# Shaping a nanobody against a NUDIX hydrolase

The target is a NUDIX hydrolase from Edaphocola, possibly a single domain of the protein. The site comprises a helix near its C-terminus, the tail that follows, and nearby loop and strand residues.

Target sequence: MSTLFNVRVYGIVINEQQEVLLSEEQYGKHHFVKFPGGGLDYGEGAIECIHREFEEELCLRIKHCTHFYTTDFFQKSMMDDTQIISIYYIVELEEGQEIPAHSDTGILYFHPINESLESKLSLPIDKVVGRMLENKV

Starting nanobody: QVQLQESGGGLVQAGGSLRLSCAASGSIAGFIMFTWYRQAPGKQREWVATMLGNGRTFYASSVEGRFTLSRDNAKNTVYLQMNSLKPEDTAVYYCNLLESDGDYWGQGTQVTVSS

Modelled complex:
Amino acid sequence: MSTLFNVRVYGIVINEQQEVLLSEEQYGKHHFVKFPGGGLDYGEGAIECIHREFEEELCLRIKHCTHFYTTDFFQKSMMDDTQIISIYYIVELEEGQEIPAHSDTGILYFHPINESLESKLSLPIDKVVGRMLENKV
Amino acid sequence: QVQLQESGGGLVQAGGSLRLSCAASGSIAGFIMFTWYRQAPGKQREWVATMLGNGRTFYASSVEGRFTLSRDNAKNTVYLQMNSLKPEDTAVYYCNLLESDGDYWGQGTQVTVSS
Repeated sequence: MSTLFNVRVYGIVINEQQEVLLSEEQYGKHHFVKFPGGGLDYGEGAIECIHREFEEELCLRIKHCTHFYTTDFFQKSMMDDTQIISIYYIVELEEGQEIPAHSDTGILYFHPINESLESKLSLPIDKVVGRMLENKV
Repeated sequence: QVQLQESGGGLVQAGGSLRLSCAASGSIAGFIMFTWYRQAPGKQREWVATMLGNGRTFYASSVEGRFTLSRDNAKNTVYLQMNSLKPEDTAVYYCNLLESDGDYWGQGTQVTVSS
């Protein structure tokens, strides 16, 4: 089997209370807490991807986004035989929108950016980003 | 498995300088984050400074401008240069190395700043 890349693009939405938007998703009997976003499709750039993912999954429109972090270490997918590259953007939403409590894949809520954030996140790369936010990187 | 050893702590008068070293038992060329924390008696552990694997550095506001991170990959060591030390910098300083395979901690080194 050829080795392939899986590029993921995620949005970091921080509210005025210094809380970050998380997505709690159920797959089988496992729960995953992660940042909202998803896989990059062939034919789109990373910014197009995060706009599409937020529209499709959350019904939210992005005003603009700023690059925060791209993984610079090897990460193998837990689900298949691909290498993961994850790209994180700080996302500012268009005004006048309400964040839904539910998406197609799970529930959405704000979580404080405090010492419990890293442990709340399920996936290793998301924990790295959680620690960066905790440490005010 | 990576083991970390801090050194360079000690007693210094206010206004003085110290350089802490965190030496790793293996290569540090591929680390995700290298972080210094400190903990004073009776207080919670406090973030001090972080170096990302790409070399970018970040500092807590209480130490910015006074403390500087650097690294020497040939010696598998990260340094914390601490200048203009204050009594409130008194603490045990711990280094932490985050790699893809684990989260590693040193045993700590005492820094005491007398007024």

Numbering runs sequentially along each chain and follows no antibody scheme. Every structure and effect here comes from a computational prediction, with nothing measured in the lab. Each mutant is made from the best design so far and compared with it.

## CDR3 and CDR2, beside the helix and tail

The first mutant, D101Y, replaces a CDR3 aspartate that has no consistent contact with the target. The edit is predicted to be beneficial and is carried forward. Tyr101 finds no regular partner either, so the contacts do not explain the gain.

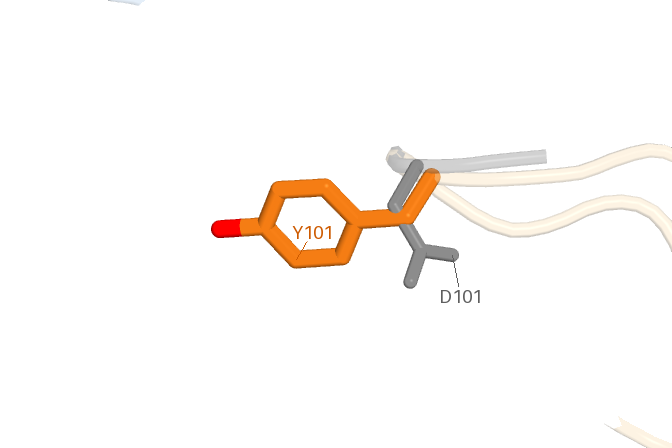
D101Y, with the old side chain gray and the new one orange; target residues, blue in close-ups, are too distant to be drawn here. Dashes in these pictures mark polar contacts in a single prediction; the text follows the consensus of the predictions, so the two can differ.

In CDR2, F58R changes a phenylalanine that rests against Val137, the target's last residue. This is predicted to be deleterious, so Phe58 stays. Arg58 still reaches Val137, but a flexible, charged side chain probably suits that hydrophobic partner less well than an aromatic ring does.

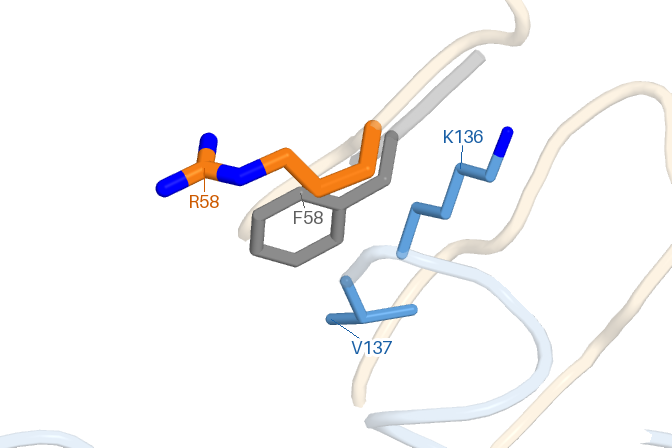
F58R with target Lys136 and Val137.

L98I alters a CDR3 leucine lying against Arg131 of the target helix. The swap is predicted to be deleterious and is dropped. The nanobody docks differently, with Ile98 against target Pro124. Isoleucine branches closer to the backbone, which may spoil the original fit.

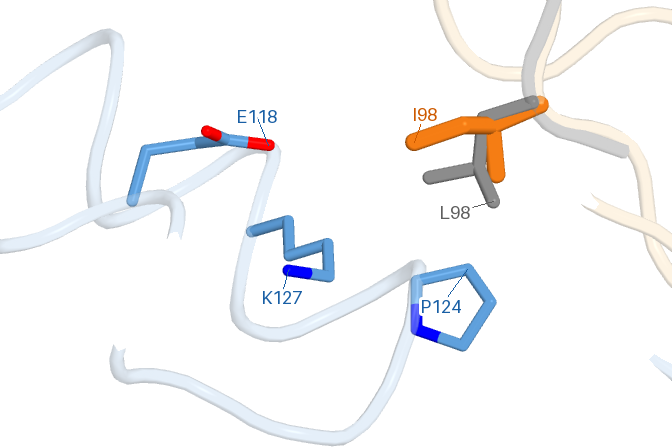
L98I with target Glu118, Pro124 and Lys127, the old binder laid onto the new pose.

The next mutant combines L98P and D103S. Leu98 contacts target Arg131, while Asp103 forms a salt bridge with that arginine and sits near the like-charged target Glu118. The pair is predicted to be strongly deleterious, and no reliable binding arrangement emerges. Changing two partners of Arg131 may be responsible, though their effects cannot be separated.

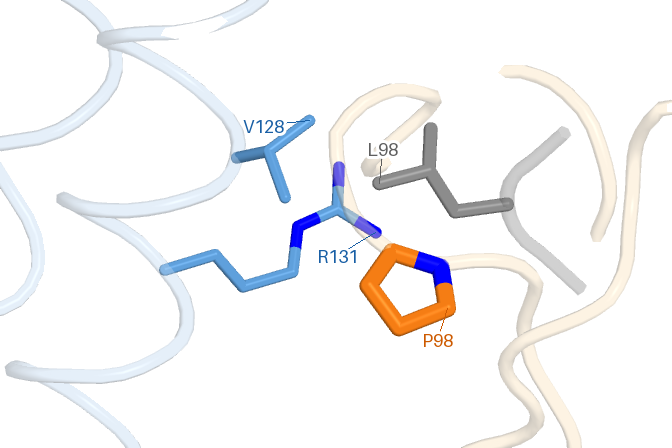
L98P with target Val128 and Arg131, the mutant laid onto the earlier pose.

T50E in CDR2 and S100T in CDR3 change residues that only graze target Asn135 and Phe73, respectively. Together they are predicted to be strongly deleterious. The nanobody can no longer be placed with confidence. A new charge near the helix or a branched side chain in the loop could be the cause, but neither is tested alone.

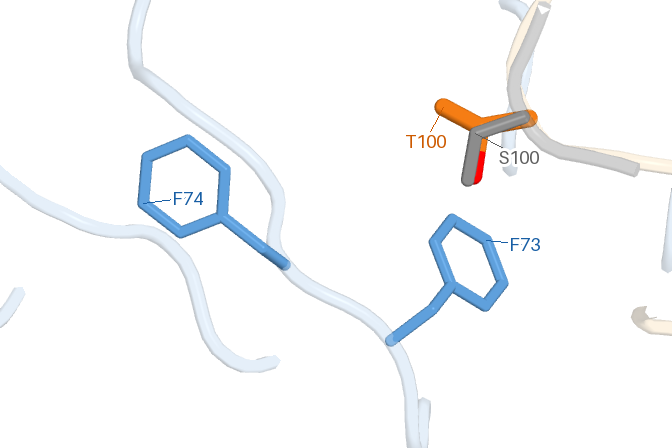
S100T with target Phe73 and Phe74, the mutant laid onto the earlier pose.

N96D puts an acid in place of the CDR3 amide that hydrogen bonds to target Arg131. It is predicted to be strongly deleterious, leaving the docking uncertain. Aspartate might seem a natural match for arginine, but it is more costly to strip of water, and this spot may need a neutral group.

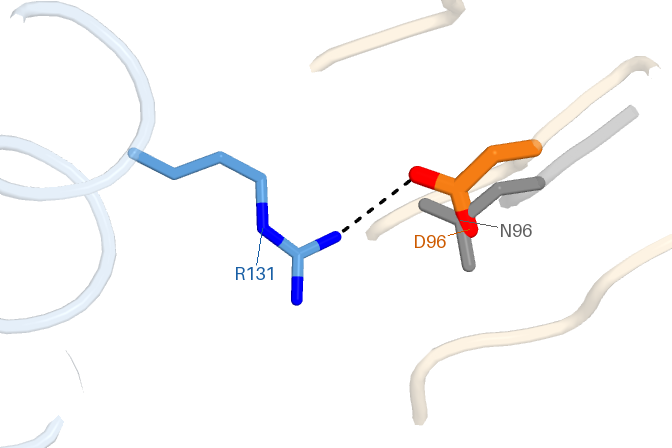
N96D with target Arg131.

The best design so far still carries only D101Y. S100P replaces its serine that brushes target Phe73, and is predicted to be beneficial, so the edit is kept. Pro100 sits against the phenylalanine. Proline rings pair well with aromatic faces, and the restricted backbone may also steady CDR3.

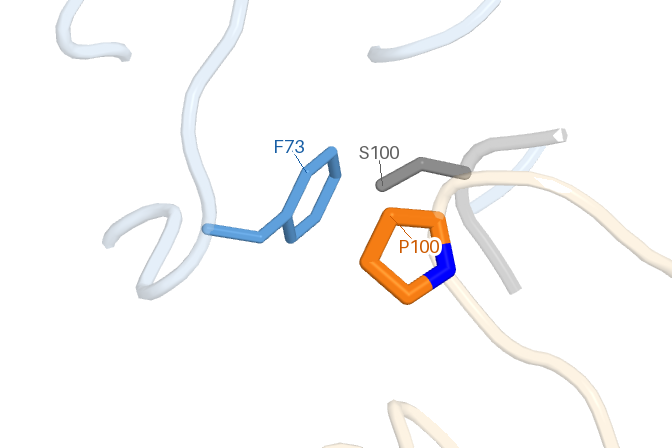
S100P with target Phe73.

## CDR2 and the target's C-terminus

L52I and F58R come together in the next mutant. Leu52 lightly touches target Met132 and Val137, and Phe58 leans on Val137. The combination is predicted to be strongly deleterious.

Both new residues contact Val137, and Arg58 also lies against target Lys136 and hydrogen bonds to its backbone. Elsewhere, binder Arg56 bonds to the backbone of target Phe68, and binder Tyr101 meets target Pro124. These added contacts do not explain the loss.

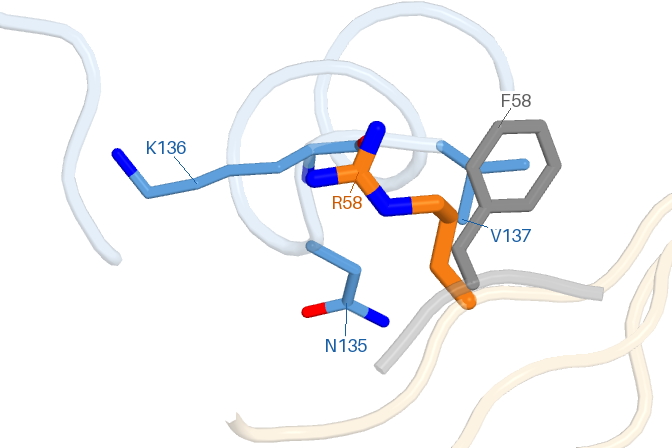
F58R in the double mutant, with target Asn135, Lys136 and Val137.

F58R is then made alone on the same design, replacing the ring beside target Val137. This too is predicted to be strongly deleterious, although Arg58 keeps the valine contact. The arginine could therefore account for the preceding loss without any help from L52I.

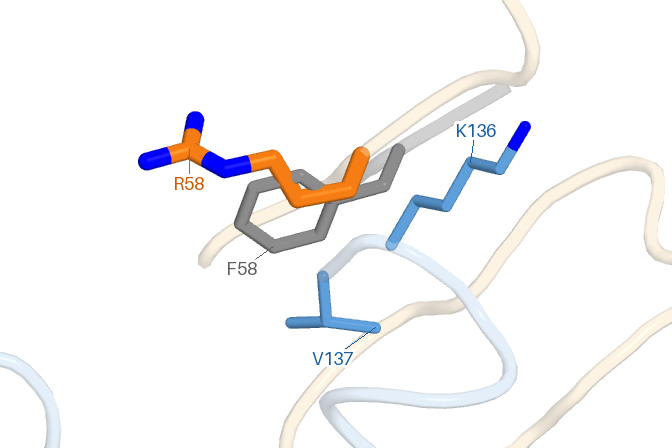
F58R with target Lys136 and Val137.

G53N adds a side chain at a CDR2 glycine with no lasting target contact. The effect is predicted to be neutral, and the edit is not adopted. Asn53 also stays out of the interface, which probably explains the lack of change.

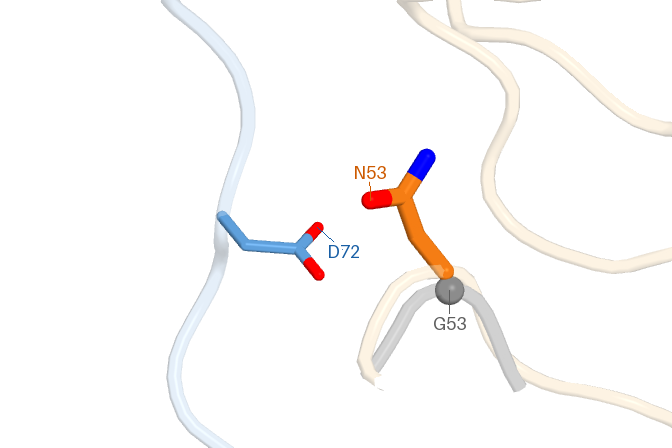
G53N with target Asp72.

L52H swaps the leucine that skims target Met132 and Val137 for histidine. The mutant is predicted to be strongly deleterious and has no dependable docked structure. A polar ring is probably a poor match for these two nonpolar side chains.

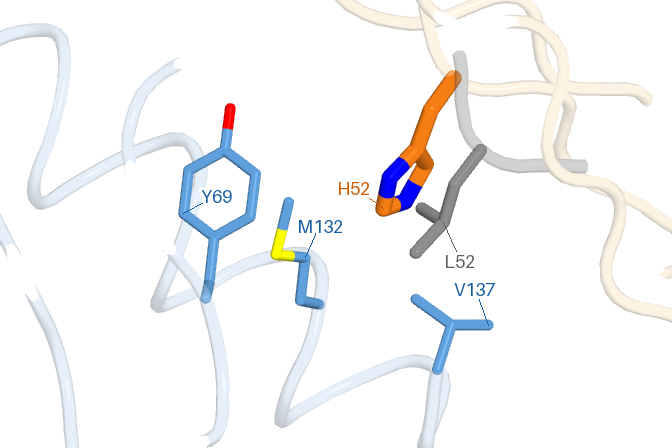
L52H with target Tyr69, Met132 and Val137.

Another mutant pairs L52I with G53N, changing that same leucine and the glycine next to it, which has no target partner. The pair is predicted to be beneficial, and both edits join the best design so far.

Ile52 settles against target Val137 and binder Phe58 gains contact with target Lys136, while binder Tyr37 loses a hydrogen bond to target Asn135. Since G53N alone is neutral, a closer fit from isoleucine is the likelier cause, though the edits may cooperate.

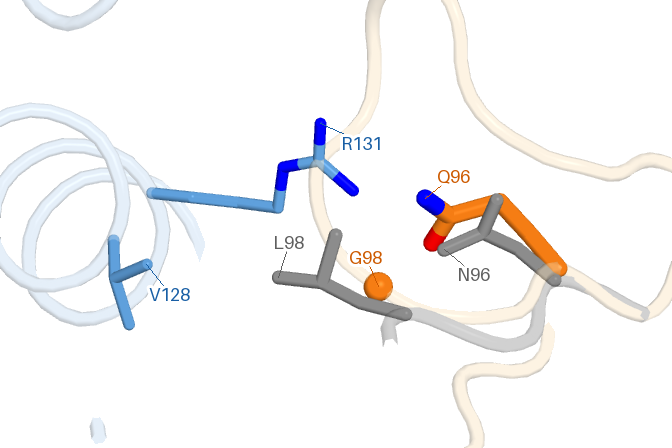
L52I and G53N are not yet the subject here: this view shows L98G and N96Q with target Val128 and Arg131, the mutant laid onto the earlier pose.

Just before that CDR2 pair, and so compared with the design carrying only D101Y and S100P, comes N96Q with L98G. Asn96 hydrogen bonds to target Arg131, and Leu98 lies against it. This mutant is predicted to be strongly deleterious and cannot be docked reliably. Lengthening one partner of the arginine while removing another plausibly undoes the fit, though neither edit can be singled out. The design that goes forward is thus the one with L52I and G53N.

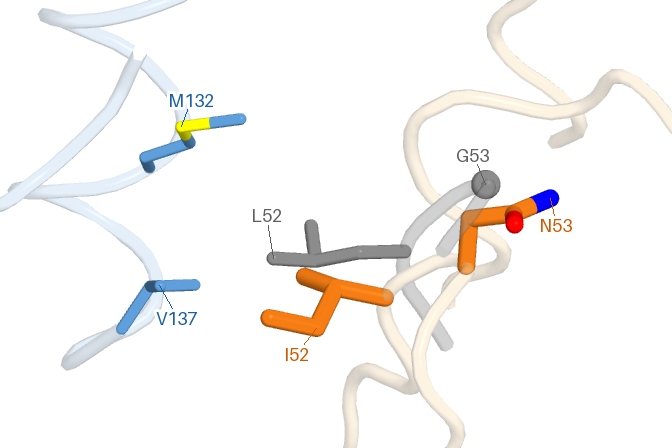
L52I and G53N with target Met132 and Val137.

With Ile52 in place, F58R replaces a ring that now contacts both target Lys136 and Val137. It is predicted to be deleterious. Arg58 keeps both contacts and bonds to the Lys136 backbone. Binder Met33, Thr50 and Ile52 gain contacts with target Val128, Val137 and Met132, respectively, but binder Trp47 parts from Lys136. The gains apparently do not repay the loss of aromatic packing.

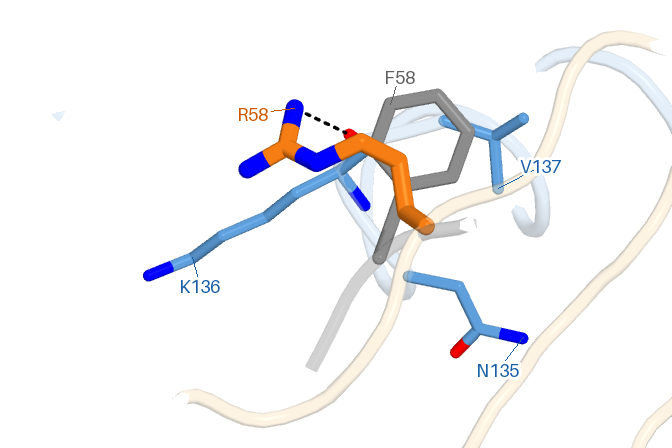
F58R with target Asn135, Lys136 and Val137.

## Across the CDRs, from helix to tail

T35E changes a CDR1 threonine that hydrogen bonds to target Asn135. The edit is predicted to be strongly deleterious. The nanobody shifts, and Glu35 forms a salt bridge with target Arg131 while approaching the negative charge of target Glu118. The longer, charged side chain probably cannot fit where threonine does.

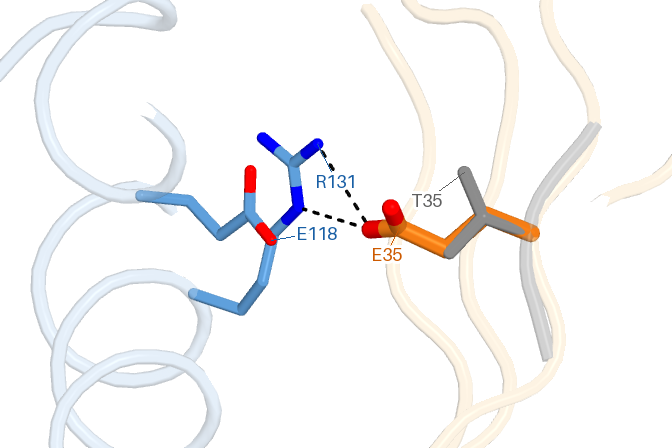
T35E with target Glu118 and Arg131, the old binder laid onto the new pose.

N96Q alone lengthens the side chain bonded to target Arg131 by one carbon. This is predicted to be strongly deleterious, with no trustworthy placement of the binder. Taken with N96D, it suggests that both length and neutrality matter here.

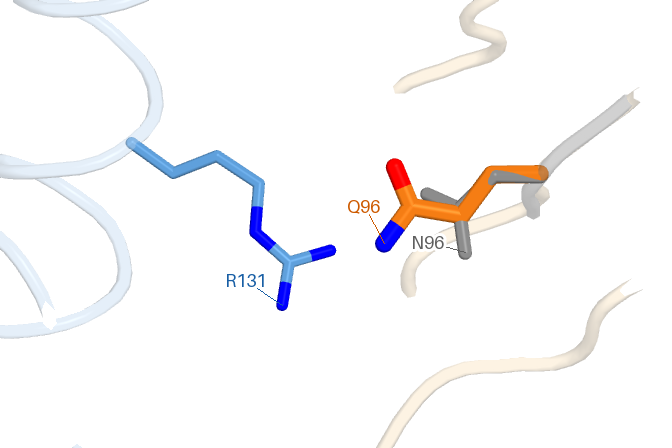
N96Q with target Arg131, the mutant laid onto the earlier pose.

A29E with F58R changes a CDR1 alanine lacking any regular target contact, plus the ring against target Lys136 and Val137. The mutant is predicted to be strongly deleterious.

Glu29 finds no partner, and Arg58 contacts both tail residues and bonds to the Lys136 backbone. Binder Ile32, Met33 and Thr50 pick up target Tyr69, Val128 and Val137, respectively, while binder Trp47 loses Lys136. The drop exceeds that of F58R alone, so Glu29 may add a cost that the contacts do not reveal.

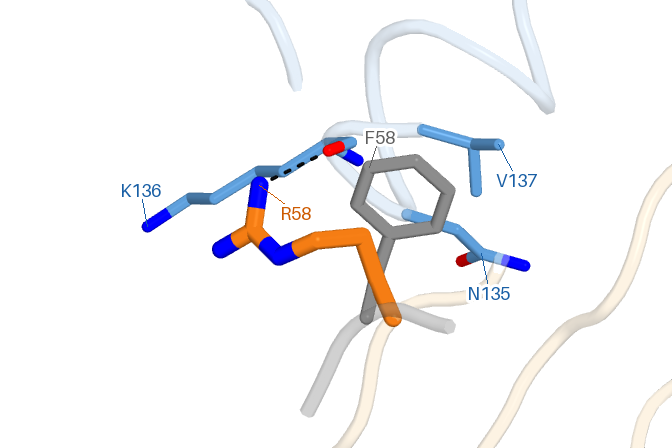
F58R in the mutant also carrying A29E, with target Asn135, Lys136 and Val137.

## The whole interface

The best design overall carries L52I, G53N, S100P and D101Y. Together these edits are predicted to be strongly beneficial relative to the start, and the interface is modelled with moderate confidence.

Final nanobody: QVQLQESGGGLVQAGGSLRLSCAASGSIAGFIMFTWYRQAPGKQREWVATMINNGRTFYASSVEGRFTLSRDNAKNTVYLQMNSLKPEDTAVYYCNLLEPYGDYWGQGTQVTVSS

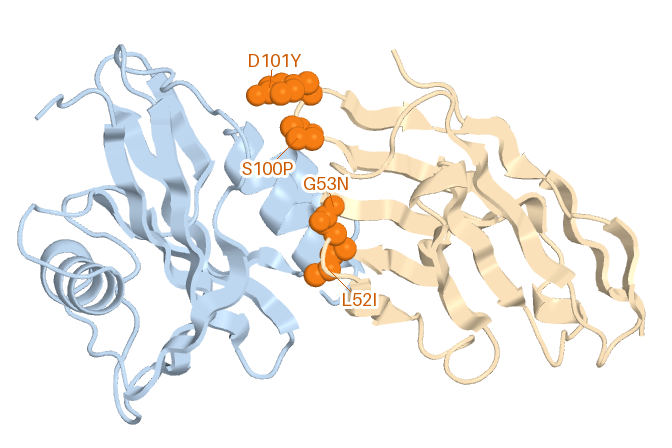
The final complex, with the target pale blue, the binder pale orange and the side chains that differ from the start as orange spheres.

Along the helix, the predictions favor surrounding target Arg131 with a short neutral amide at binder position 96, leucine at 98, and the contacts of Met33 and the salt-bridging Asp103. Small hydroxyl side chains, binder Thr35 and Thr50, hydrogen bond to target Asn135, with binder Trp47 alongside.

On either side, they favor nonpolar packing. Binder Ile32 and Pro100 meet target Phe73, and in the final model binder Tyr101 bonds to the backbone of target Phe74. At the target's tail, Val137 is best matched by aliphatic Ile52 and aromatic Phe58.

The predictions argue against arginine at binder position 58, histidine at 52, acids at 35 or 96, and reshaping the side chains at 96 and 98. Extra hydrogen bonds or salt bridges appear to be a poor trade when they disturb this fit.